The target is the PD(D/E)XK endonuclease domain-containing protein from Vulcanimicrobiota bacterium.

Target sequence: MISLGVERNQTPETRAPKRNTKLKGDVSELRVAAALIETGYAVSKPFGENQRYDLVIDDGENLARVQVKTGRLRNGVVLFNCSSTHGHRGRPARPYRGEVEYIAVYCPDTGKVYFVPEAHFTNSYGSLRVLPTKNNVAKTVRWASAFELA

Starting binder, a 93-residue minibinder: MNEEKLEKSIEILEEFGKENGYEVKVYKDEDNNEAYIKLFDKKDKKKADYALQAFVGDGYFGEPEIHFKPNVSKEIRKKAREYFEEVKEIVNS

Predicted starting complex, target first:
């Protein structure tokens, strides 16, 4: 008599999991926090959950606010959302300008954490080039390697 | 911002590195005359992690900035900021 085989556990990726914004954000936050701690930052998470930043870090001199984002690799570029709104209809995306000092991006596709000063990204999206374009050097290219935390 | 100002700014940060024991890696974007500069402590045997980073350029997000990782001493931070003020003067001239 056969024992119950597993029905779908061997192919948890028979279809890529749908993006779960909460799960993805929790993973990114943990990955970023670990990387920051390894670098030597003291890392705190604010009480209240309504803040426009996810973490506070202490570099030994200053406290800084950090927003965590999940990046995705598309066409040689790590893309991440630089706004507090995901493009809801009737509501404009709003950059994090002036509300955080850093954006920390975990990109599952590269396995890297990118640590980006907020002042460098005022658009609704940030992009970090990983692979050269087929064309010549593109203007205003931000190379991902320049922002790798480690 | 032009190529001459960019190169002069990089030279200033390279001088800081030579005088204070940092190896400098420059990520230059010549089309936009801007650079991202990482400074690695020569005593860090792995050199996998930079100690401080500078951004040099102009334009919307090109304001010069300098950032330190936690293990950089107050003395080094002060010296780096002094060199960086010279960079800011060049960029804004």
């Amino acid at each position: 008599m056969i024992s119950l085989g597993v029905e779908r556990n061997q192919t948890p990726e028979t279809r890529a999991p749908k993006r779960n914004t909460k799960l993805k954000g929790d993973v990114s936050e943990l990955r970023v926090a670990a990387a920051l701690i390894e670098t030597g930052y003291a890392v705190s998470k604010p009480f209240g959950e309504n803040q426009r930043y996810d973490l506070v870090i202490d570099d030994g001199e200053n406290l800084a606010r950090v927003q965590v984002k999940t990046g995705r690799l598309r066409n040689g570029v790590v893309l991440f959302n630089c706004s507090s709104t995901h493009g809801h209809r009737g509501r404009p995306a709003r950059p994090y300008r002036g509300e955080v000092e850093y954006i920390a991006v975990y990109c599952p596709d590269t396995g890297k954490v990118y640590f980006v000063p907020e002042a460098h990204f005022t658009n609704s999206y940030g992009s970090l080039r990983v692979l050269p374009t087929k064309n010549n050097v593109a203007k205003t290219v931000r190379w991902a390697s320049a922002f790798e935390l480690a | 911002m032009n190529e001459e100002k960019l190169e002069k700014s990089i030279e200033i940060l390279e001088e800081f590195g030579k005088e204070n024991g940092y190896e400098v890696k420059v990520y230059k974007d010549e089309d936009n005359n801007e650079a991202y500069i990482k400074l690695f402590d020569k005593k860090d045997k792995k050199k996998a992690d930079y100690a401080l980073q500078a951004f040099v350029g102009d334009g919307y997000f090109g304001e010069p900035e300098i950032h330190f990782k936690p293990n950089v001493s107050k003395e080094i931070r002060k010296k780096a900021r002094e060199y960086f003020e010279e960079v800011k003067e060049i960029v804004n001239s």

Every structure and every outcome below is a computed prediction, not a laboratory measurement, so whether any of these designs really binds is unknown.

### Trial 1: A48K/D49F

The first trial makes two mutations in one loop of the binder, A48K and D49F, and predicted binding is improved. The starting design has no reliably predicted placement on the target, so there are no trustworthy old contacts to compare. In the new model, binder Lys48 forms a salt bridge with target Glu38, while binder Phe49 packs against target Glu38, Thr39 and Ala150. A likely reason is that the loop now offers a positive charge to an acidic residue and an aromatic ring to the surface beside it. The two mutations arrive together, so their shares can't be separated. Both carry forward.

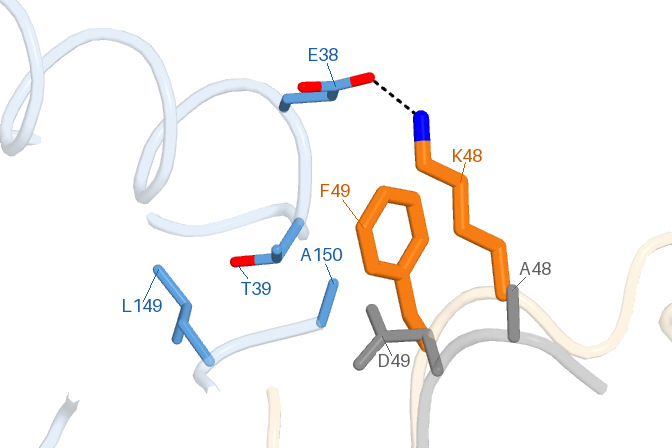
A48K/D49F, with the old side chains in gray, the new ones in orange and target residues Glu38, Thr39, Leu149 and Ala150 in blue. Dashes in these pictures mark polar contacts in a single prediction; only those that persist from model to model count as bonds in the text.

### Trial 2: R81K

R81K, on the binder's second helix, is predicted to be deleterious. In the best design so far, Arg81 forms a salt bridge with target Glu61. With Lys81, the model no longer places the binder reliably, so no new contact can be read. Lys keeps the positive charge, so charge alone doesn't account for the loss; perhaps the larger, flatter charged group of Arg suits Glu61 better. Arg81 stays.

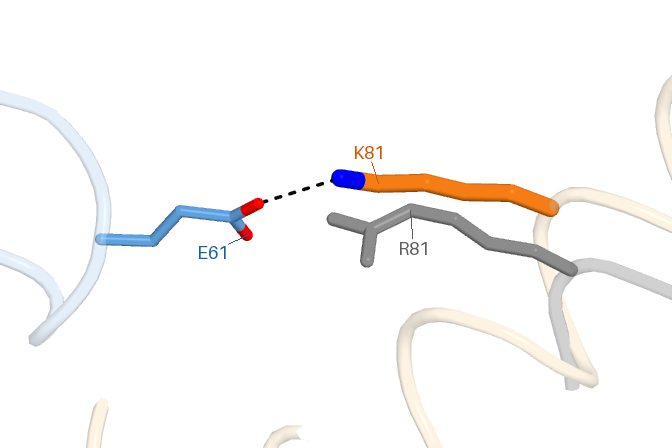
R81K beside target residue Glu61.

### Trial 3: D29N/Y36F/K69R/R77Y

Four mutations, D29N, Y36F, K69R and R77Y, are tried at once, and predicted binding is sharply reduced. In the best design so far, Asp29 on strand 1 only grazes target Thr140 and Val141. Tyr36 on strand 2 hydrogen-bonds to His120 and packs against His120, Ala146 and Phe147. Lys69, in a loop, packs against Tyr41 and hydrogen-bonds to the backbone of Leu149. Arg77 on helix 2 forms a salt bridge with Glu61 and hydrogen-bonds to the backbone of Asp59.

The variant has no dependable placement, so the fate of each contact is unknown. One plausible contributor is R77Y, since a neutral Tyr can't replace a salt bridge to Glu61, but the trial can't single it out. None of the four is kept.

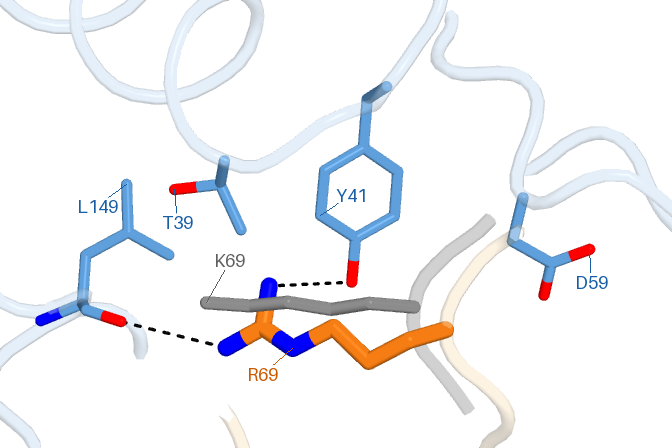
K69R, with target residues Thr39, Tyr41, Asp59 and Leu149.

### Trial 4: F68L

F68L, on strand 4 of the binder, is expected to hurt binding badly. The contacts don't explain why: Phe68 makes only marginal contact with target Tyr41 and Asp59, and the Leu68 variant is not placed with any confidence. Leu is smaller than Phe and lacks its ring, so the change may disturb the binder itself more than its contact with the target. That remains a guess. Phe68 stays.

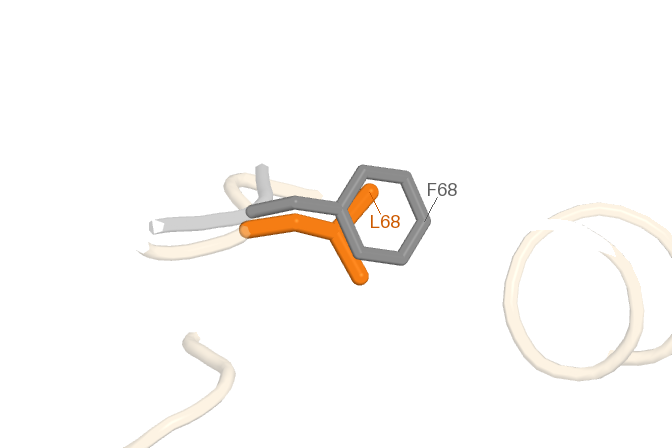
F68L, where no target residue lies close enough to be drawn.

### Trial 5: K48R/F49Y/Y60Q/R77Q

This trial combines K48R, F49Y, Y60Q and R77Q, and predicted binding falls steeply. Before the change, Lys48 pairs with target Glu38, Phe49 packs against Glu38, Thr39 and Ala150, and Arg77 holds Glu61 and the backbone of Asp59. Tyr60, in a loop, has no lasting contact with the target.

Afterwards the model gives no trustworthy interface. K48R preserves the charge and F49Y preserves the ring, whereas R77Q removes a positive charge facing Glu61. That makes R77Q a reasonable suspect, though not a proven one. The best design so far is unchanged.

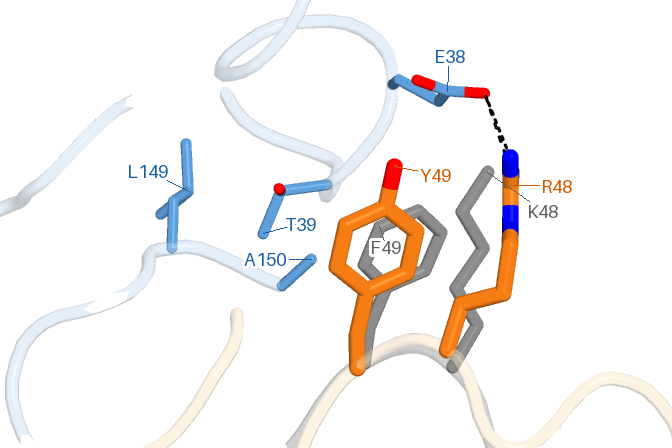
K48R/F49Y, with target residues Glu38, Thr39, Leu149 and Ala150.

### Trial 6: Y36L

Y36L is a single mutation on strand 2, and it is predicted to be strongly deleterious. Tyr36 hydrogen-bonds to target His120 and packs against His120, Ala146 and Phe147. Leu has neither a hydroxyl nor a ring, so it can offer only a smaller greasy surface, which probably explains the drop. The variant's own contacts can't be read, because its placement is uncertain. Tyr36 stays.

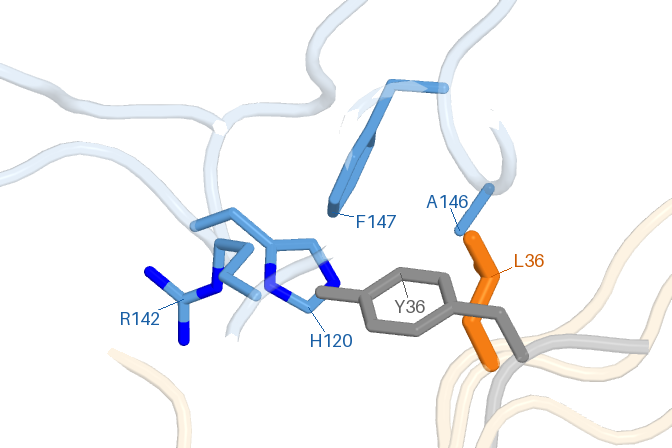
Y36L, with target residues His120, Arg142, Ala146 and Phe147.

### Trial 7: D29E/N32L/Q53H/N92K

D29E, N32L, Q53H and N92K are made together, and the set is predicted to be beneficial. Asp29 had only grazed target Thr140 and Val141; Glu29 packs against Arg142, and its side chain hydrogen-bonds to the backbone of Trp143. In the neighboring loop, Asn32 gives up a hydrogen bond to Thr140, and Leu32 packs against Arg142 instead. His53 on strand 3 just reaches Tyr102, and residue 92 has no lasting target contact before or after.

Elsewhere, binder Phe40 now packs against Ala150 and Tyr60 against Arg97, while Phe61 loses its packing against His120. The longer, still acidic Glu29 may help by reaching the Arg142 region, but the credit belongs to the set. All four mutations carry forward.

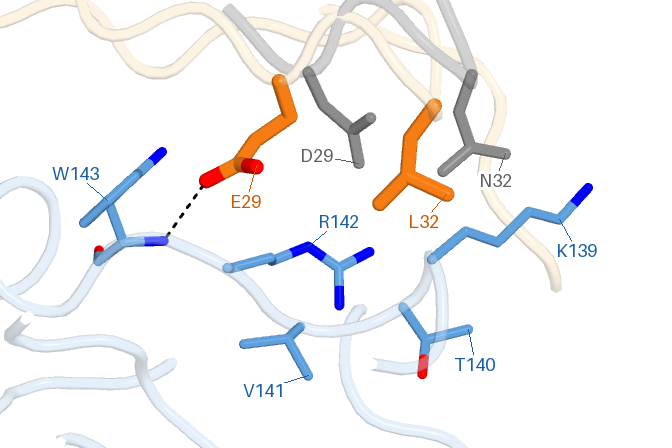
D29E/N32L, with target residues Lys139, Thr140, Val141, Arg142 and Trp143.

### Trial 8: Y36F

Y36F now appears alone, and predicted binding is reduced. Tyr36 hydrogen-bonds to target His120 and packs against Ala146 and Phe147. Phe36 keeps that packing and adds contact with Pro117 and the face of His120, yet the hydrogen bond is gone. The likely reading is that the extra packing doesn't repay the lost hydroxyl. Tyr36 remains in the best design so far.

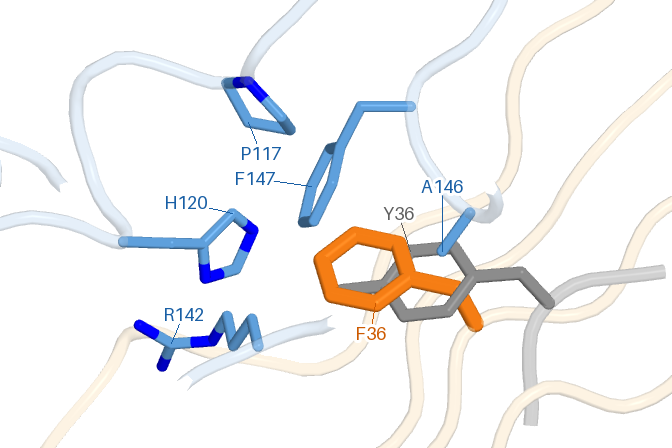
Y36F, with target residues Pro117, His120, Arg142, Ala146 and Phe147.

### Trial 9: F55Y

With F55Y, on strand 3, predicted binding is improved. The direct contact hardly explains it: both Phe55 and Tyr55 pack against target His120, and the new hydroxyl makes no listed hydrogen bond to the target. The clearer change is at binder Tyr36, which now also hydrogen-bonds to Arg142 and packs against it. Tyr60, meanwhile, loses its packing against Arg97 and Thr122. The gain at Tyr36 may outweigh those losses, though how residue 55 would cause it is unclear. Tyr55 carries forward.

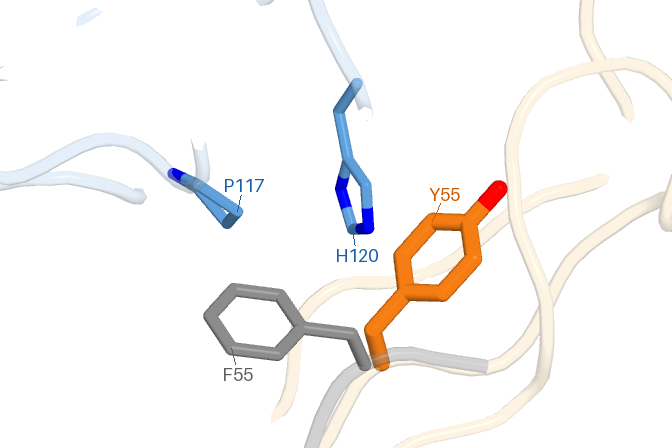
F55Y, with target residues Pro117 and His120.

### Trial 10: K48G

K48G returns to the loop changed in the first trial, and it is expected to hurt. Lys48 forms a salt bridge with target Glu38; Gly48 has no side chain to do so and merely brushes Ala150. Two other contacts with Ala150 also disappear, the hydrogen bond from the Lys38 side chain to its backbone and the packing of Phe40. Loss of the charge pair is the simplest explanation, with the neighboring losses perhaps adding to it. Lys48 stays.

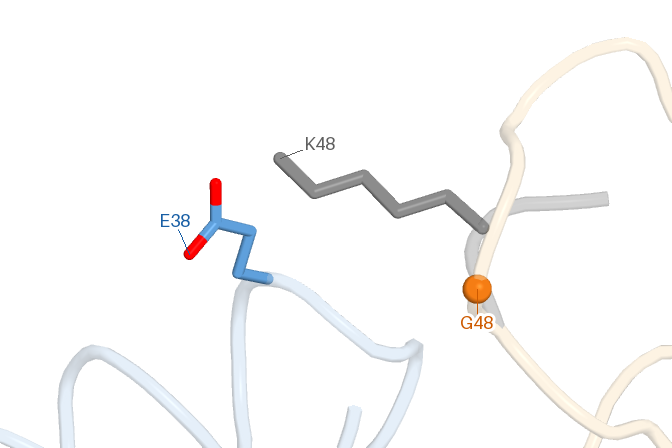
K48G beside target residue Glu38.

### Trial 11: F40Y

F40Y, on strand 2, is predicted to be beneficial. Phe40 packs against target Ala150. Tyr40 keeps that packing, and its side chain adds a hydrogen bond to the backbone of the same residue. The added hydroxyl probably helps because it gains a polar partner without giving up the ring's contact. Tyr40 joins the best design so far.

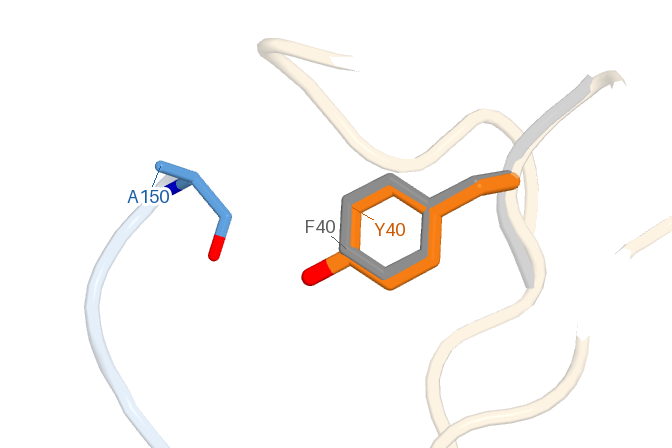
F40Y beside target residue Ala150.

### Trial 12: F49H/Y50F/E63D/F68Y

F49H, Y50F, E63D and F68Y are combined here, and predicted binding is greatly reduced. Most direct contacts survive. His49 still packs against target Glu38, Thr39 and Ala150, and Phe50 against Leu149 and Ala150. Residue 63 has no lasting contact either way, and Tyr68 only skims Asp59 and Glu61.

The visible losses lie elsewhere: binder Asp31 no longer packs against Lys139, and Lys69 loses its hydrogen bond to Thr39. These seem small beside so large a drop, so the contacts don't fully explain it, and no one mutation can be blamed. The whole set is dropped.

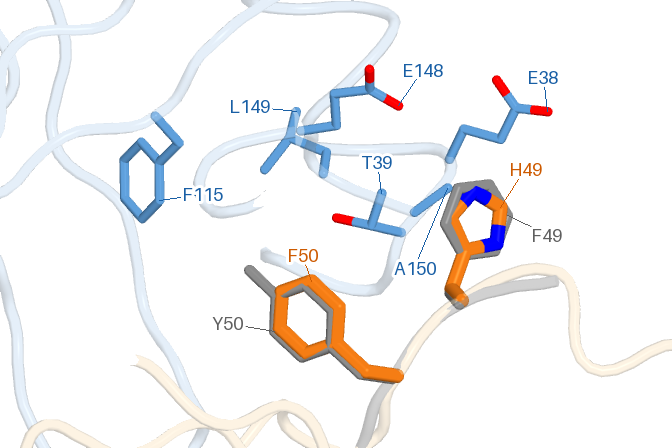
F49H/Y50F, with target residues Glu38, Thr39, Phe115, Glu148, Leu149 and Ala150.

### Trial 13: Y36W/Y40F/R77Q/R81E

The four mutations Y36W, Y40F, R77Q and R81E are together predicted to be strongly deleterious. Tyr36 had hydrogen-bonded to target His120 and Arg142, and Tyr40 to the backbone of Ala150. Arg77 and Arg81 had both formed salt bridges with Glu61.

The variant has no reliable placement. The plainest problem is charge: Gln77 is neutral, and Glu81 would set a negative charge where a positive one had faced Glu61. Still, the trial doesn't divide the damage among the four, and the earlier residues stay.

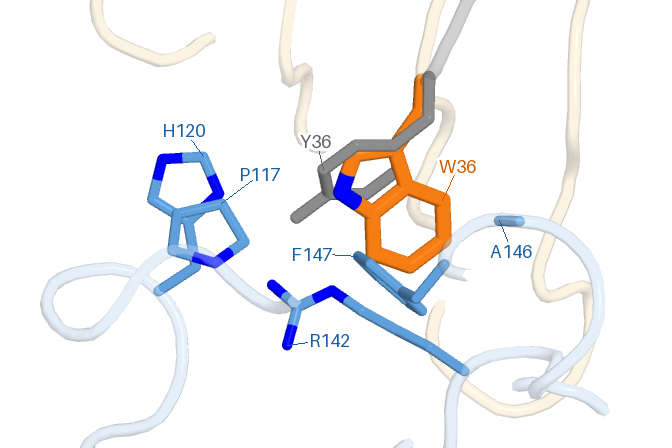
Y36W laid onto the earlier design's pose, with target residues Pro117, His120, Arg142, Ala146 and Phe147.

### Trial 14: Y27E/E34I

Y27E and E34I change two neighboring strands, and predicted binding is severely reduced. Tyr27 on strand 1 packs against target Ser145 and Ala146, while Glu34 on strand 2 forms a salt bridge with Arg142. The variant's placement is too uncertain to show what replaces them. Ile34 can't pair with Arg142, and Glu27 lacks the ring that did the packing, so either change could contribute. Both original residues are retained.

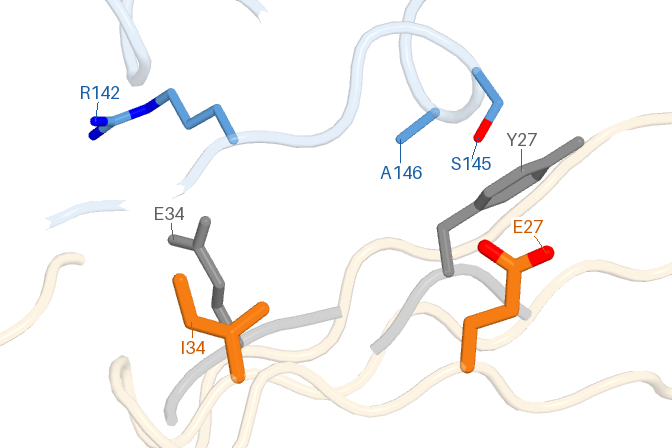
Y27E/E34I, with target residues Arg142, Ser145 and Ala146.

### Trial 15: Y36F

Y36F is tested again, now with Tyr55 and Tyr40 in place, and it is predicted to be strongly deleterious. Tyr36 hydrogen-bonds to target His120 and Arg142 and packs against both, as well as Ala146 and Phe147. Phe36 loses both hydrogen bonds and the Arg142 packing, gaining only contact with Pro117.

New hydrogen bonds from Lys38 to the backbone of Ala146 and from His67 to Tyr102 evidently don't compensate in the prediction. The missing hydroxyl is again the likely cause. Tyr36 stays.

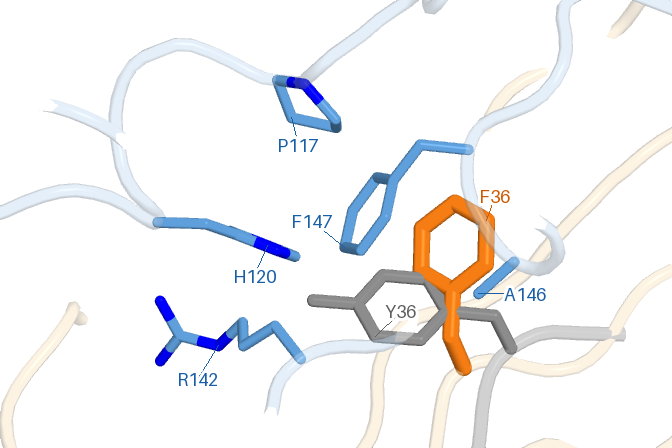
Y36F in the later design, with target residues Pro117, His120, Arg142, Ala146 and Phe147.

### Trial 16: Y36F/K69Q

Y36F is now paired with K69Q, and predicted binding is reduced. Phe36 keeps its packing against target His120, Arg142, Ala146 and Phe147 but loses both hydrogen bonds. Gln69 still packs against Thr39 and Tyr41 and gains a hydrogen bond to Tyr41, but loses those to Thr39 and the backbone of Leu149.

Some contacts appear elsewhere, including His53 with Ala146 and Phe147, and a backbone hydrogen bond from Phe61 to His120. Others vanish: Lys38 and Tyr40 lose their hydrogen bonds to the backbone of Ala150, and Tyr40 its packing there. Fewer polar contacts overall may explain the result, but the two mutations' effects can't be separated. Neither is kept.

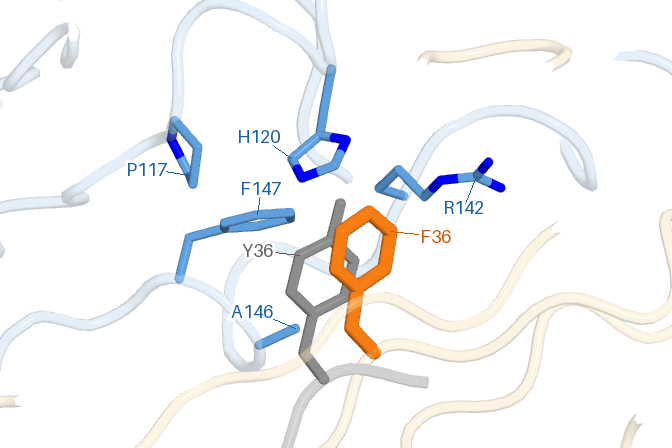
Y36F from the Y36F/K69Q pair, with target residues Pro117, His120, Arg142, Ala146 and Phe147.

### The final design

The overall best is the design completed by F40Y in trial 11. Its predicted binding is far better than that of the starting design, and its interface is modelled with confidence.

Final binder: MNEEKLEKSIEILEEFGKENGYEVKVYKEEDLNEAYIKLYDKKDKKKKFYALHAYVGDGYFGEPEIHFKPNVSKEIRKKAREYFEEVKEIVKS

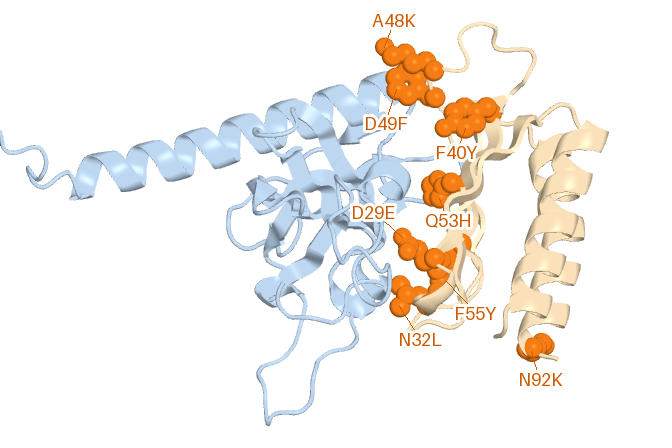
The whole final complex, with the target in pale blue, the binder in pale orange and the side chains that differ from the start as orange spheres.

### What this target wants from a binder

The predictions favor a tyrosine-rich strand surface flanked by well-placed charges. Position 36 is the clearest case: Tyr packs against His120, Arg142, Ala146 and Phe147 while hydrogen-bonding to the first two. Phe and Leu each do worse there on their own. Tyr is also favored over Phe at 40, where it reaches the backbone of Ala150, and at 55, though there the reason is less clear.

Charges should oppose the target's. Near Glu38, the predictions favor Lys48 over Gly. Near Glu61, they favor Arg81 even over Lys, and Arg77 forms a second salt bridge; replacements at 77 appear only in losing combinations, so its own weight is uncertain. On the other side, Glu34 pairs with Arg142, and Glu29 with Arg129 in the final model. Their support also comes only from combined mutations.

Phe49 suits the patch formed by Glu38, Thr39 and Ala150, and Tyr27 suits Ser145 and Ala146, again without isolated tests. Lys69 bonds to Thr39 and the backbone of Leu149, but its replacements were never tried alone. Phe68 deserves care despite its slight target contact, since Leu alone is predicted to be very costly.

What to avoid, then, is removing the hydroxyl at 36, removing the charge at 48, or assuming that similar residues are interchangeable. Extra packing doesn't reliably make up for a lost polar contact, and a residue that scarcely meets the target can still matter.